# Mutations at an antibody interface with DsbH

The antibody Fv followed here covers a patch of helix and loops on the disulfide bond reductase DsbH from Bacteroidota, a surface that mixes acidic, basic and aromatic side chains. All structures and binding effects described are computed estimates that still need testing at the bench.

Target sequence: MKLLSLFIVFALLPINWEPDFNNAKKTAEKDHKLILLNFSGSDWCGPCIVLRRDYLESPAFTDMANENLVLVNADFPRKKKNMGPPEQIKRNEALAETYNKEGSFPLTLLLDAQGKVLKTWHGKPESSPEQWTAEIKAICESRK

Starting design: VH: QITLKESGPTLVKPTQTLTLTCTVSGFSFKRYVYHWIRQPPGKALEWLGVIGFQDYVRYNAAFMSRLTITKDNSKNQVVLTMNNMDPVDTATYYCARSKFYGYLLDYWGQGTLVTVSS VL: DIQMTQSPSSLSASVGDRVTITCKASQDIGINIAWYQQKPGKAPKLLIYDADDRHTGVPDRFSGSGYGTDFTFTISSLQPEDIATYFCQQSDSKTWTFGQGTKLEIK

Here is the predicted structure of the unmutated complex.
Amino acid sequence: MKLLSLFIVFALLPINWEPDFNNAKKTAEKDHKLILLNFSGSDWCGPCIVLRRDYLESPAFTDMANENLVLVNADFPRKKKNMGPPEQIKRNEALAETYNKEGSFPLTLLLDAQGKVLKTWHGKPESSPEQWTAEIKAICESRK
Amino acid sequence: QITLKESGPTLVKPTQTLTLTCTVSGFSFKRYVYHWIRQPPGKALEWLGVIGFQDYVRYNAAFMSRLTITKDNSKNQVVLTMNNMDPVDTATYYCARSKFYGYLLDYWGQGTLVTVSS
Amino acid sequence: DIQMTQSPSSLSASVGDRVTITCKASQDIGINIAWYQQKPGKAPKLLIYDADDRHTGVPDRFSGSGYGTDFTFTISSLQPEDIATYFCQQSDSKTWTFGQGTKLEIK
């Protein structure tokens, strides 16, 4: 009975992806975090799906991100049924005009709280989820 | 009314530089990216390249040494420049639009035939 | 570059016939394929994108299917106005490539 109570209390909260980049910058400034900005094609981009499933949703990444990052996902689905609200589409397009001019998918950027690019990854990483997470964490720690 | 229209010379001598202009209307020029495609007589279409946001360009490697694509947002124009023309470059040249994330060539110009001969 | 191989190169059919054109990619392109119609002296028209999605205003008789390397374009009931050349195009790689085309004629 005692162990069940402990596991309920320690259930992981869902990773929270910030829909508004302006809010992400404010949160990153306040909490002394970096921003991870991901460009995805969730219903057509195979490598994007693998990156989300095996990297961004991995326990190693989510534990590190919860302490060190504000997460922003700029998704560009092609099927009408998968489209988000119009205002979210506009926000994602504005991000792409600034940070993804070539239209590369997936594209992952690590930004400071002012939106300055610190690191860019094109495509799915060649490293393991744990190695990639450690690389991101090291960058976050070097800026403390 | 969405339109794209190619204009420029229809006859070019070998070694000369071809310049073609694509003028668009009926939609927001800045919200799309623009492609050049050509079709030699009786042959398959060949994608030449694209110009996107903030003049980012991507070229087909087979042509990139001779090819420049530029645009003028104030005139709603996209310009193809192709150096050192050869008779094998005789083709109908098309401009077309897409979204940067969808890459659907949903509207094309009528095309312009460019003949390269002495 | 990714090669797109169409079959057949030409086709003759009667009004009302079901027409099938295939396209094979030299490597896996997922769903990143489009199909175009080109009438003589005219610009290409987009018919199908993302393997099976019909572009706005395209009649229901036009359809597409496939995934990976093998793709099919179908006209369910051929009409006289469908005389054209049809071609596929991949958008998966940095350099886009087109199939060589299929010329469709009415018997």

Numbering is sequential along each chain. At the start, heavy-chain CDR-H2 lies against target E97, K101 and E102, while CDR-H3 reaches target F76 and F105. Heavy-chain R31 and K99 pair with target E93, and light-chain aspartates face target R78 and K79. Each trial mutates the best design so far, called the incumbent.

## 1. Heavy-chain F53Q

The heavy-chain F53Q variant is predicted to be a worse binder than the incumbent. In CDR-H2, F53 rests against target E97, whose side-chain carbons offer a ring some nonpolar surface. Glutamine is smaller and more polar, so it may cover that surface poorly, but its placement is too uncertain to tell. F53 stays.

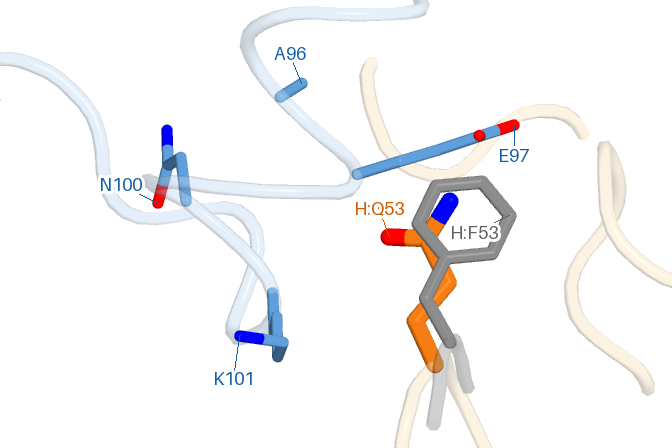
Heavy-chain F53Q near target A96, E97, N100 and K101, with the old side chain gray, the new one orange and target residues blue. Only one of the repeated predictions is pictured each time, with dashes for its possible hydrogen bonds; the text follows the consensus of the predictions, so the two can differ.

## 2. Heavy-chain Y56L

One would expect the heavy-chain Y56L variant to bind more weakly than the incumbent. This CDR-H2 tyrosine lies against target K101 and E102 and hydrogen-bonds to the latter. The leucine cannot be placed reliably, but it has neither a flat ring nor a hydroxyl, and either loss could matter. Y56 is kept.

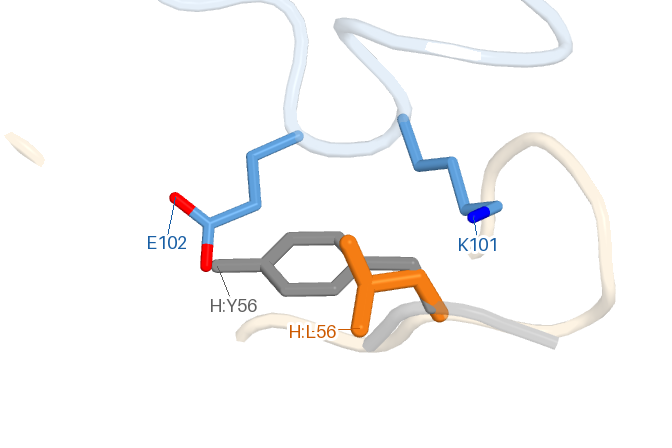
Heavy-chain Y56L beside target K101 and E102.

## 3. Heavy-chain F53I

For heavy-chain F53I, the computed verdict is that binding is destabilized. It is unclear whether isoleucine preserves the phenylalanine's contact with target E97. Since isoleucine is also nonpolar, hydrophobicity alone seems insufficient, and the ring's shape or reach may count. The incumbent stands.

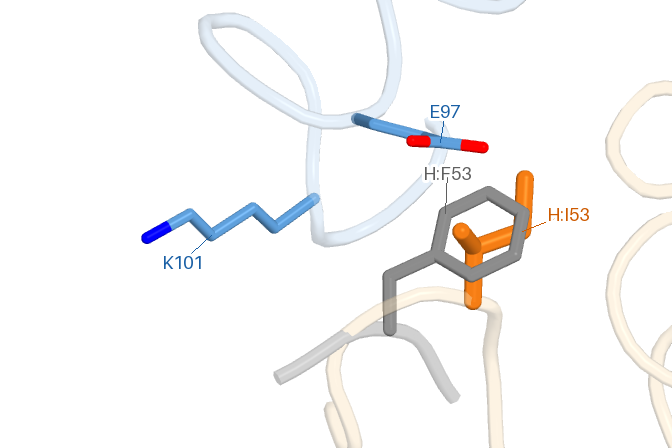
Heavy-chain F53I with target E97 and K101.

## 4. Light-chain D53R

In the light-chain D53R variant, predicted recognition of the target is poorer. The CDR-L2 aspartate forms a salt bridge with target K79. There is no dependable geometry for the arginine, but reversing the charge presumably trades attraction for repulsion. D53 remains.

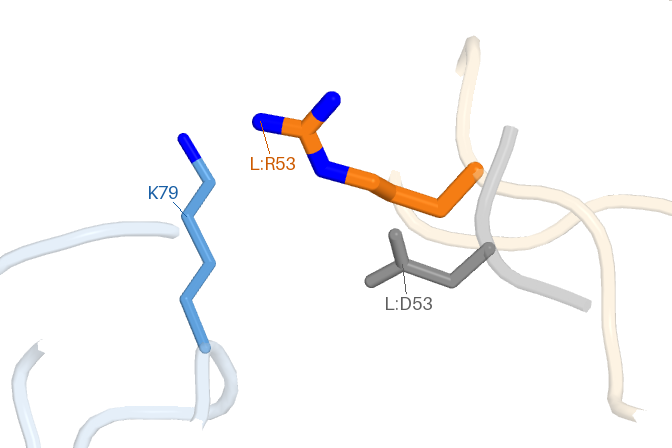
Light-chain D53R next to target K79.

## 5. Heavy-chain F53R

Carrying heavy-chain F53R, the antibody is expected to be a weaker binder than the incumbent. Arginine could in principle pair with target E97, which the phenylalanine touches, yet the model settles on no clear arrangement. A nearby opposite charge apparently does not make up for the ring, and the mutation is dropped.

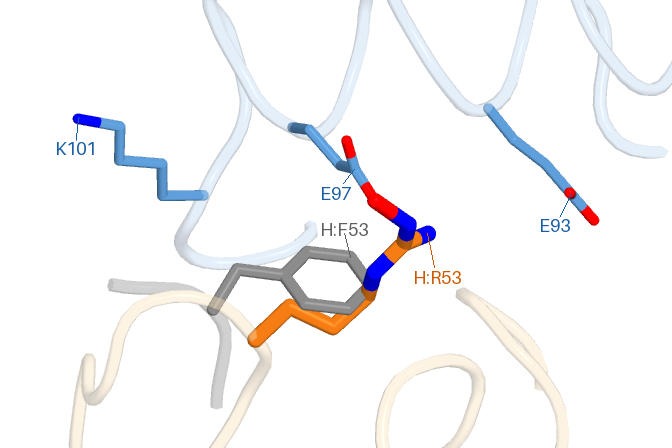
Heavy-chain F53R among target E93, E97 and K101.

## 6. Heavy-chain G102E

The heavy-chain G102E variant is predicted to be a far better binder and becomes the incumbent. At this CDR-H3 position, glycine and glutamate both only graze target R78. Elsewhere, heavy-chain Q54 gains a hydrogen bond to the backbone of target T98.

The local contacts do not explain so large a gain. Glutamate may complement the positive charge around target R78, or replacing a flexible glycine may steady the loop.

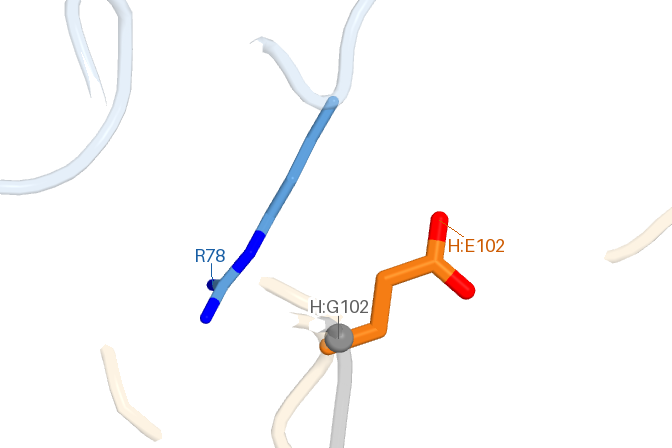
Heavy-chain G102E near target R78.

## 7. Heavy-chain Y103Q

One would expect heavy-chain Y103Q to make binding far weaker. The CDR-H3 tyrosine sits against target W44, whereas glutamine loses that contact and merely brushes target R78. A broad aromatic face probably suits the tryptophan much better than a flexible amide does. Y103 is retained.

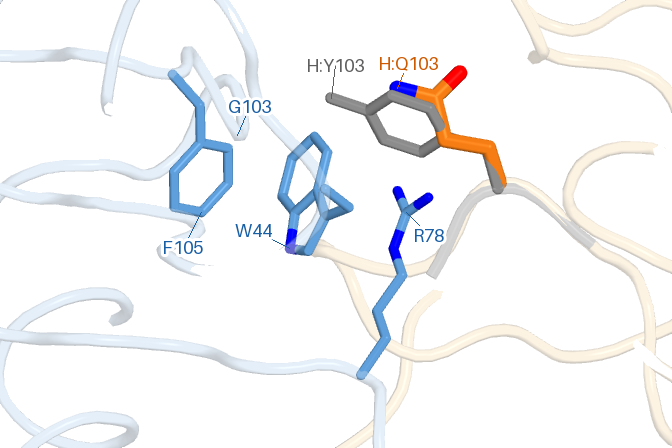
Heavy-chain Y103Q with target W44, R78, G103 and F105.

## 8. Light-chain S93Y

Light-chain S93Y is computed to stabilize binding and is carried forward. The CDR-L3 serine has no lasting contact with the target, while tyrosine reaches target E102 and G103. Heavy-chain Y101 also gains a hydrogen bond to target E93, and light-chain N32 recovers its starting one to target R78, although heavy-chain F100 leaves target G103. The benefit may come from the added surface, these wider adjustments, or both.

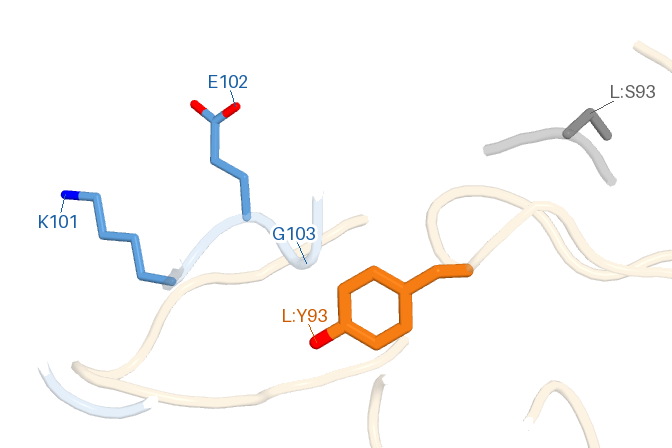
Light-chain S93Y near target K101, E102 and G103, with the old binder laid onto the new pose.

## 9. Light-chain D50W

In the light-chain D50W variant, modelled recognition is far poorer. The CDR-L2 aspartate forms a salt bridge with target R78; tryptophan lies against that arginine but cannot balance its charge. Light-chain Y93 also loses its hold on target E102 and G103. Heavy-chain F100 and Y101 gain packing against target G103 and E93, respectively, but this apparently cannot offset the losses. D50 stays.

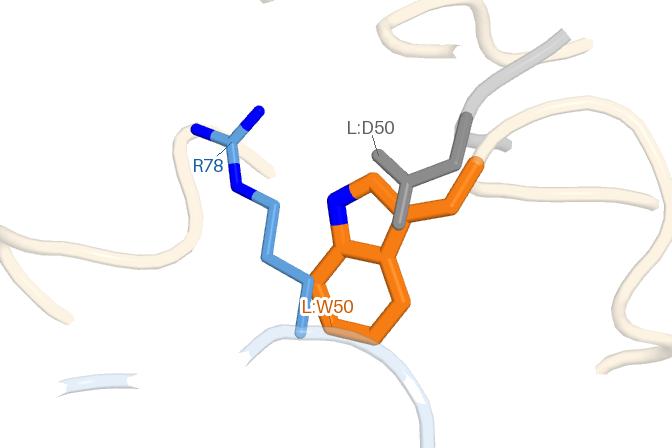
Light-chain D50W beside target R78.

## 10. Heavy-chain E102W

Carrying heavy-chain E102W, the antibody is predicted to be a much weaker binder. Tryptophan presses against target R78, which the glutamate only skims. Meanwhile heavy-chain Y101 loses its hydrogen bond to target E93, and heavy-chain F100 returns to target G103.

More contact need not mean a better interface. Glutamate outranks both glycine and tryptophan here, which suggests that its charge matters more than bulk, and it is kept.

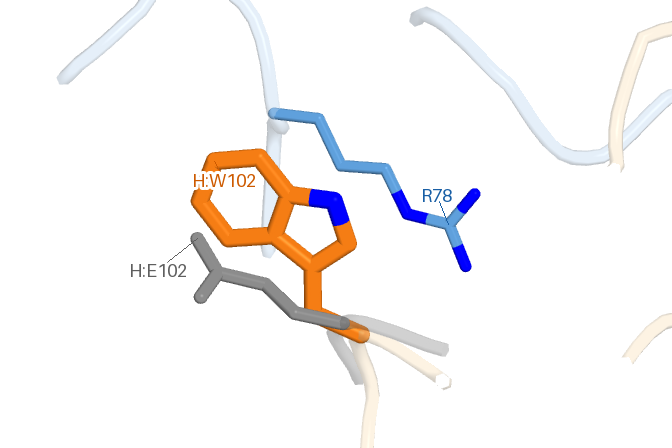
Heavy-chain E102W with target R78.

## 11. Heavy-chain G52L

The heavy-chain G52L variant is a better binder by prediction and takes over as the incumbent. The CDR-H2 glycine makes no consistent target contact, and leucine only lightly meets target K101, E102 and G103. Heavy-chain R58 gains a salt bridge with target E102, while light-chain Y93 gives up target E102 and G103. Leucine may therefore act indirectly, by changing how its loop sits.

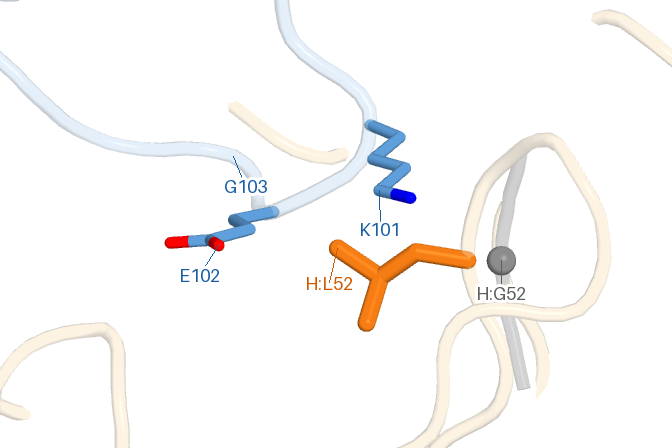
Heavy-chain G52L facing target K101, E102 and G103.

## 12. Heavy-chain F53R

On the present incumbent, one would expect heavy-chain F53R to weaken binding greatly. Phenylalanine now spans target A96, E97 and K101, and arginine keeps only K101. Heavy-chain Q54 loses its hydrogen bonds to the backbone of target E97 and T98, and heavy-chain Y56 comes away from target K101.

New packing appears between heavy-chain L52 and target E102, heavy-chain Y101 and target E93, and light-chain D50 and target R78, without rescuing the variant. The ring seems to help seat its CDR-H2 neighbours, which would also fit the glutamine and isoleucine results. F53 remains.

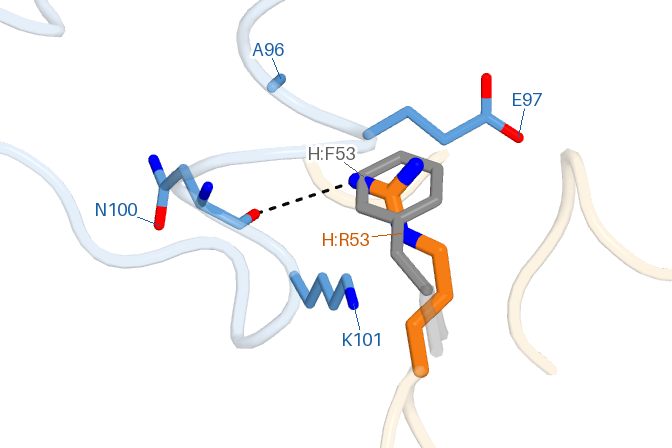
Heavy-chain F53R near target A96, E97, N100 and K101.

## 13. Heavy-chain F100M

The computed effect of heavy-chain F100M is to destabilize binding. This CDR-H3 phenylalanine nestles against target F76, A96 and F105. Methionine keeps A96 and F105 and adds target N100 and G103, but loses F76. Heavy-chain R31 gains a salt bridge with target E97, and heavy-chain Y101 gains packing against target E93. Ring contact with target F76 is plausibly worth more than these additions, and the incumbent holds.

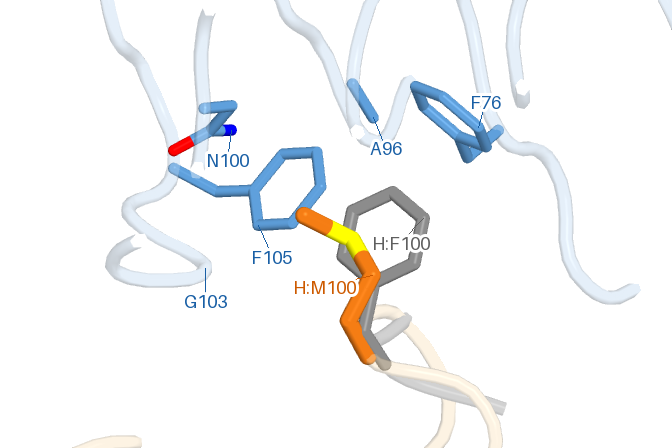
Heavy-chain F100M among target F76, A96, N100, G103 and F105.

## 14. Heavy-chain D55G

In the heavy-chain D55G variant, predicted recognition is about the same as the incumbent's. Neither residue at this CDR-H2 position keeps in contact with the target, which probably explains the tolerance. The mutation is not carried forward.

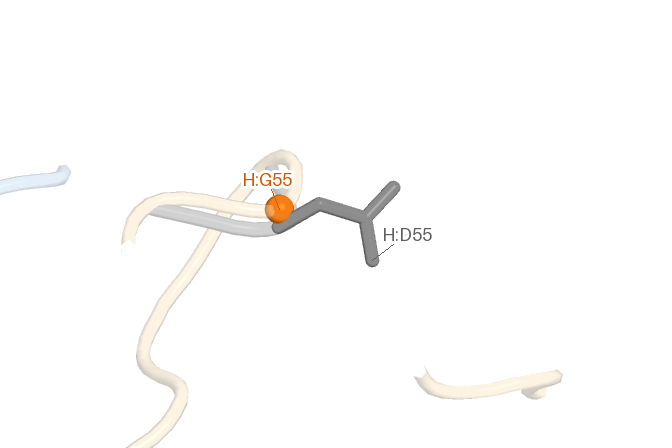
Heavy-chain D55G, with no target residue close enough to be drawn.

## The best design and what DsbH asks of a binder

The best design of the series carries heavy-chain G52L and G102E with light-chain S93Y. It is predicted to bind far better than the start, and its interface is modelled with confidence.

Final design: VH: QITLKESGPTLVKPTQTLTLTCTVSGFSFKRYVYHWIRQPPGKALEWLGVILFQDYVRYNAAFMSRLTITKDNSKNQVVLTMNNMDPVDTATYYCARSKFYEYLLDYWGQGTLVTVSS VL: DIQMTQSPSSLSASVGDRVTITCKASQDIGINIAWYQQKPGKAPKLLIYDADDRHTGVPDRFSGSGYGTDFTFTISSLQPEDIATYFCQQSDYKTWTFGQGTKLEIK

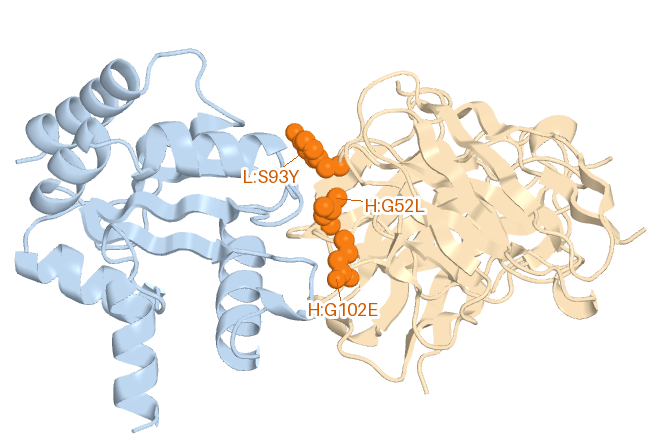
The whole final complex, with the target pale blue, the binder pale orange and the side chains that differ from the start as orange spheres.

The predictions favor aromatic side chains across the heavy-chain interface: F53 on target A96, E97 and K101, Y56 on target K101 and E102, F100 on target F76, A96 and F105, and Y103 on target W44 and R78. Around target R78 and K79 they favor acids, with salt bridges from light-chain D50 and D53 and with heavy-chain E102 nearby.

Other contacts are present but untested by mutation. Heavy-chain Y101 lies against target F76 and F105, heavy-chain R31 and K99 pair with target E93, heavy-chain R58 pairs with target E102, and heavy-chain Q54 hydrogen-bonds to the target's helical backbone.

At heavy-chain 52 and light-chain 93, leucine and tyrosine are preferred to glycine and serine, perhaps partly through their effects on other residues; the tyrosine ends up against target S104. The predictions argue against exchanging the tested rings for aliphatic, polar or charged side chains, and against replacing the acids near target R78 and K79 with bulky or positive ones, even when new contacts appear.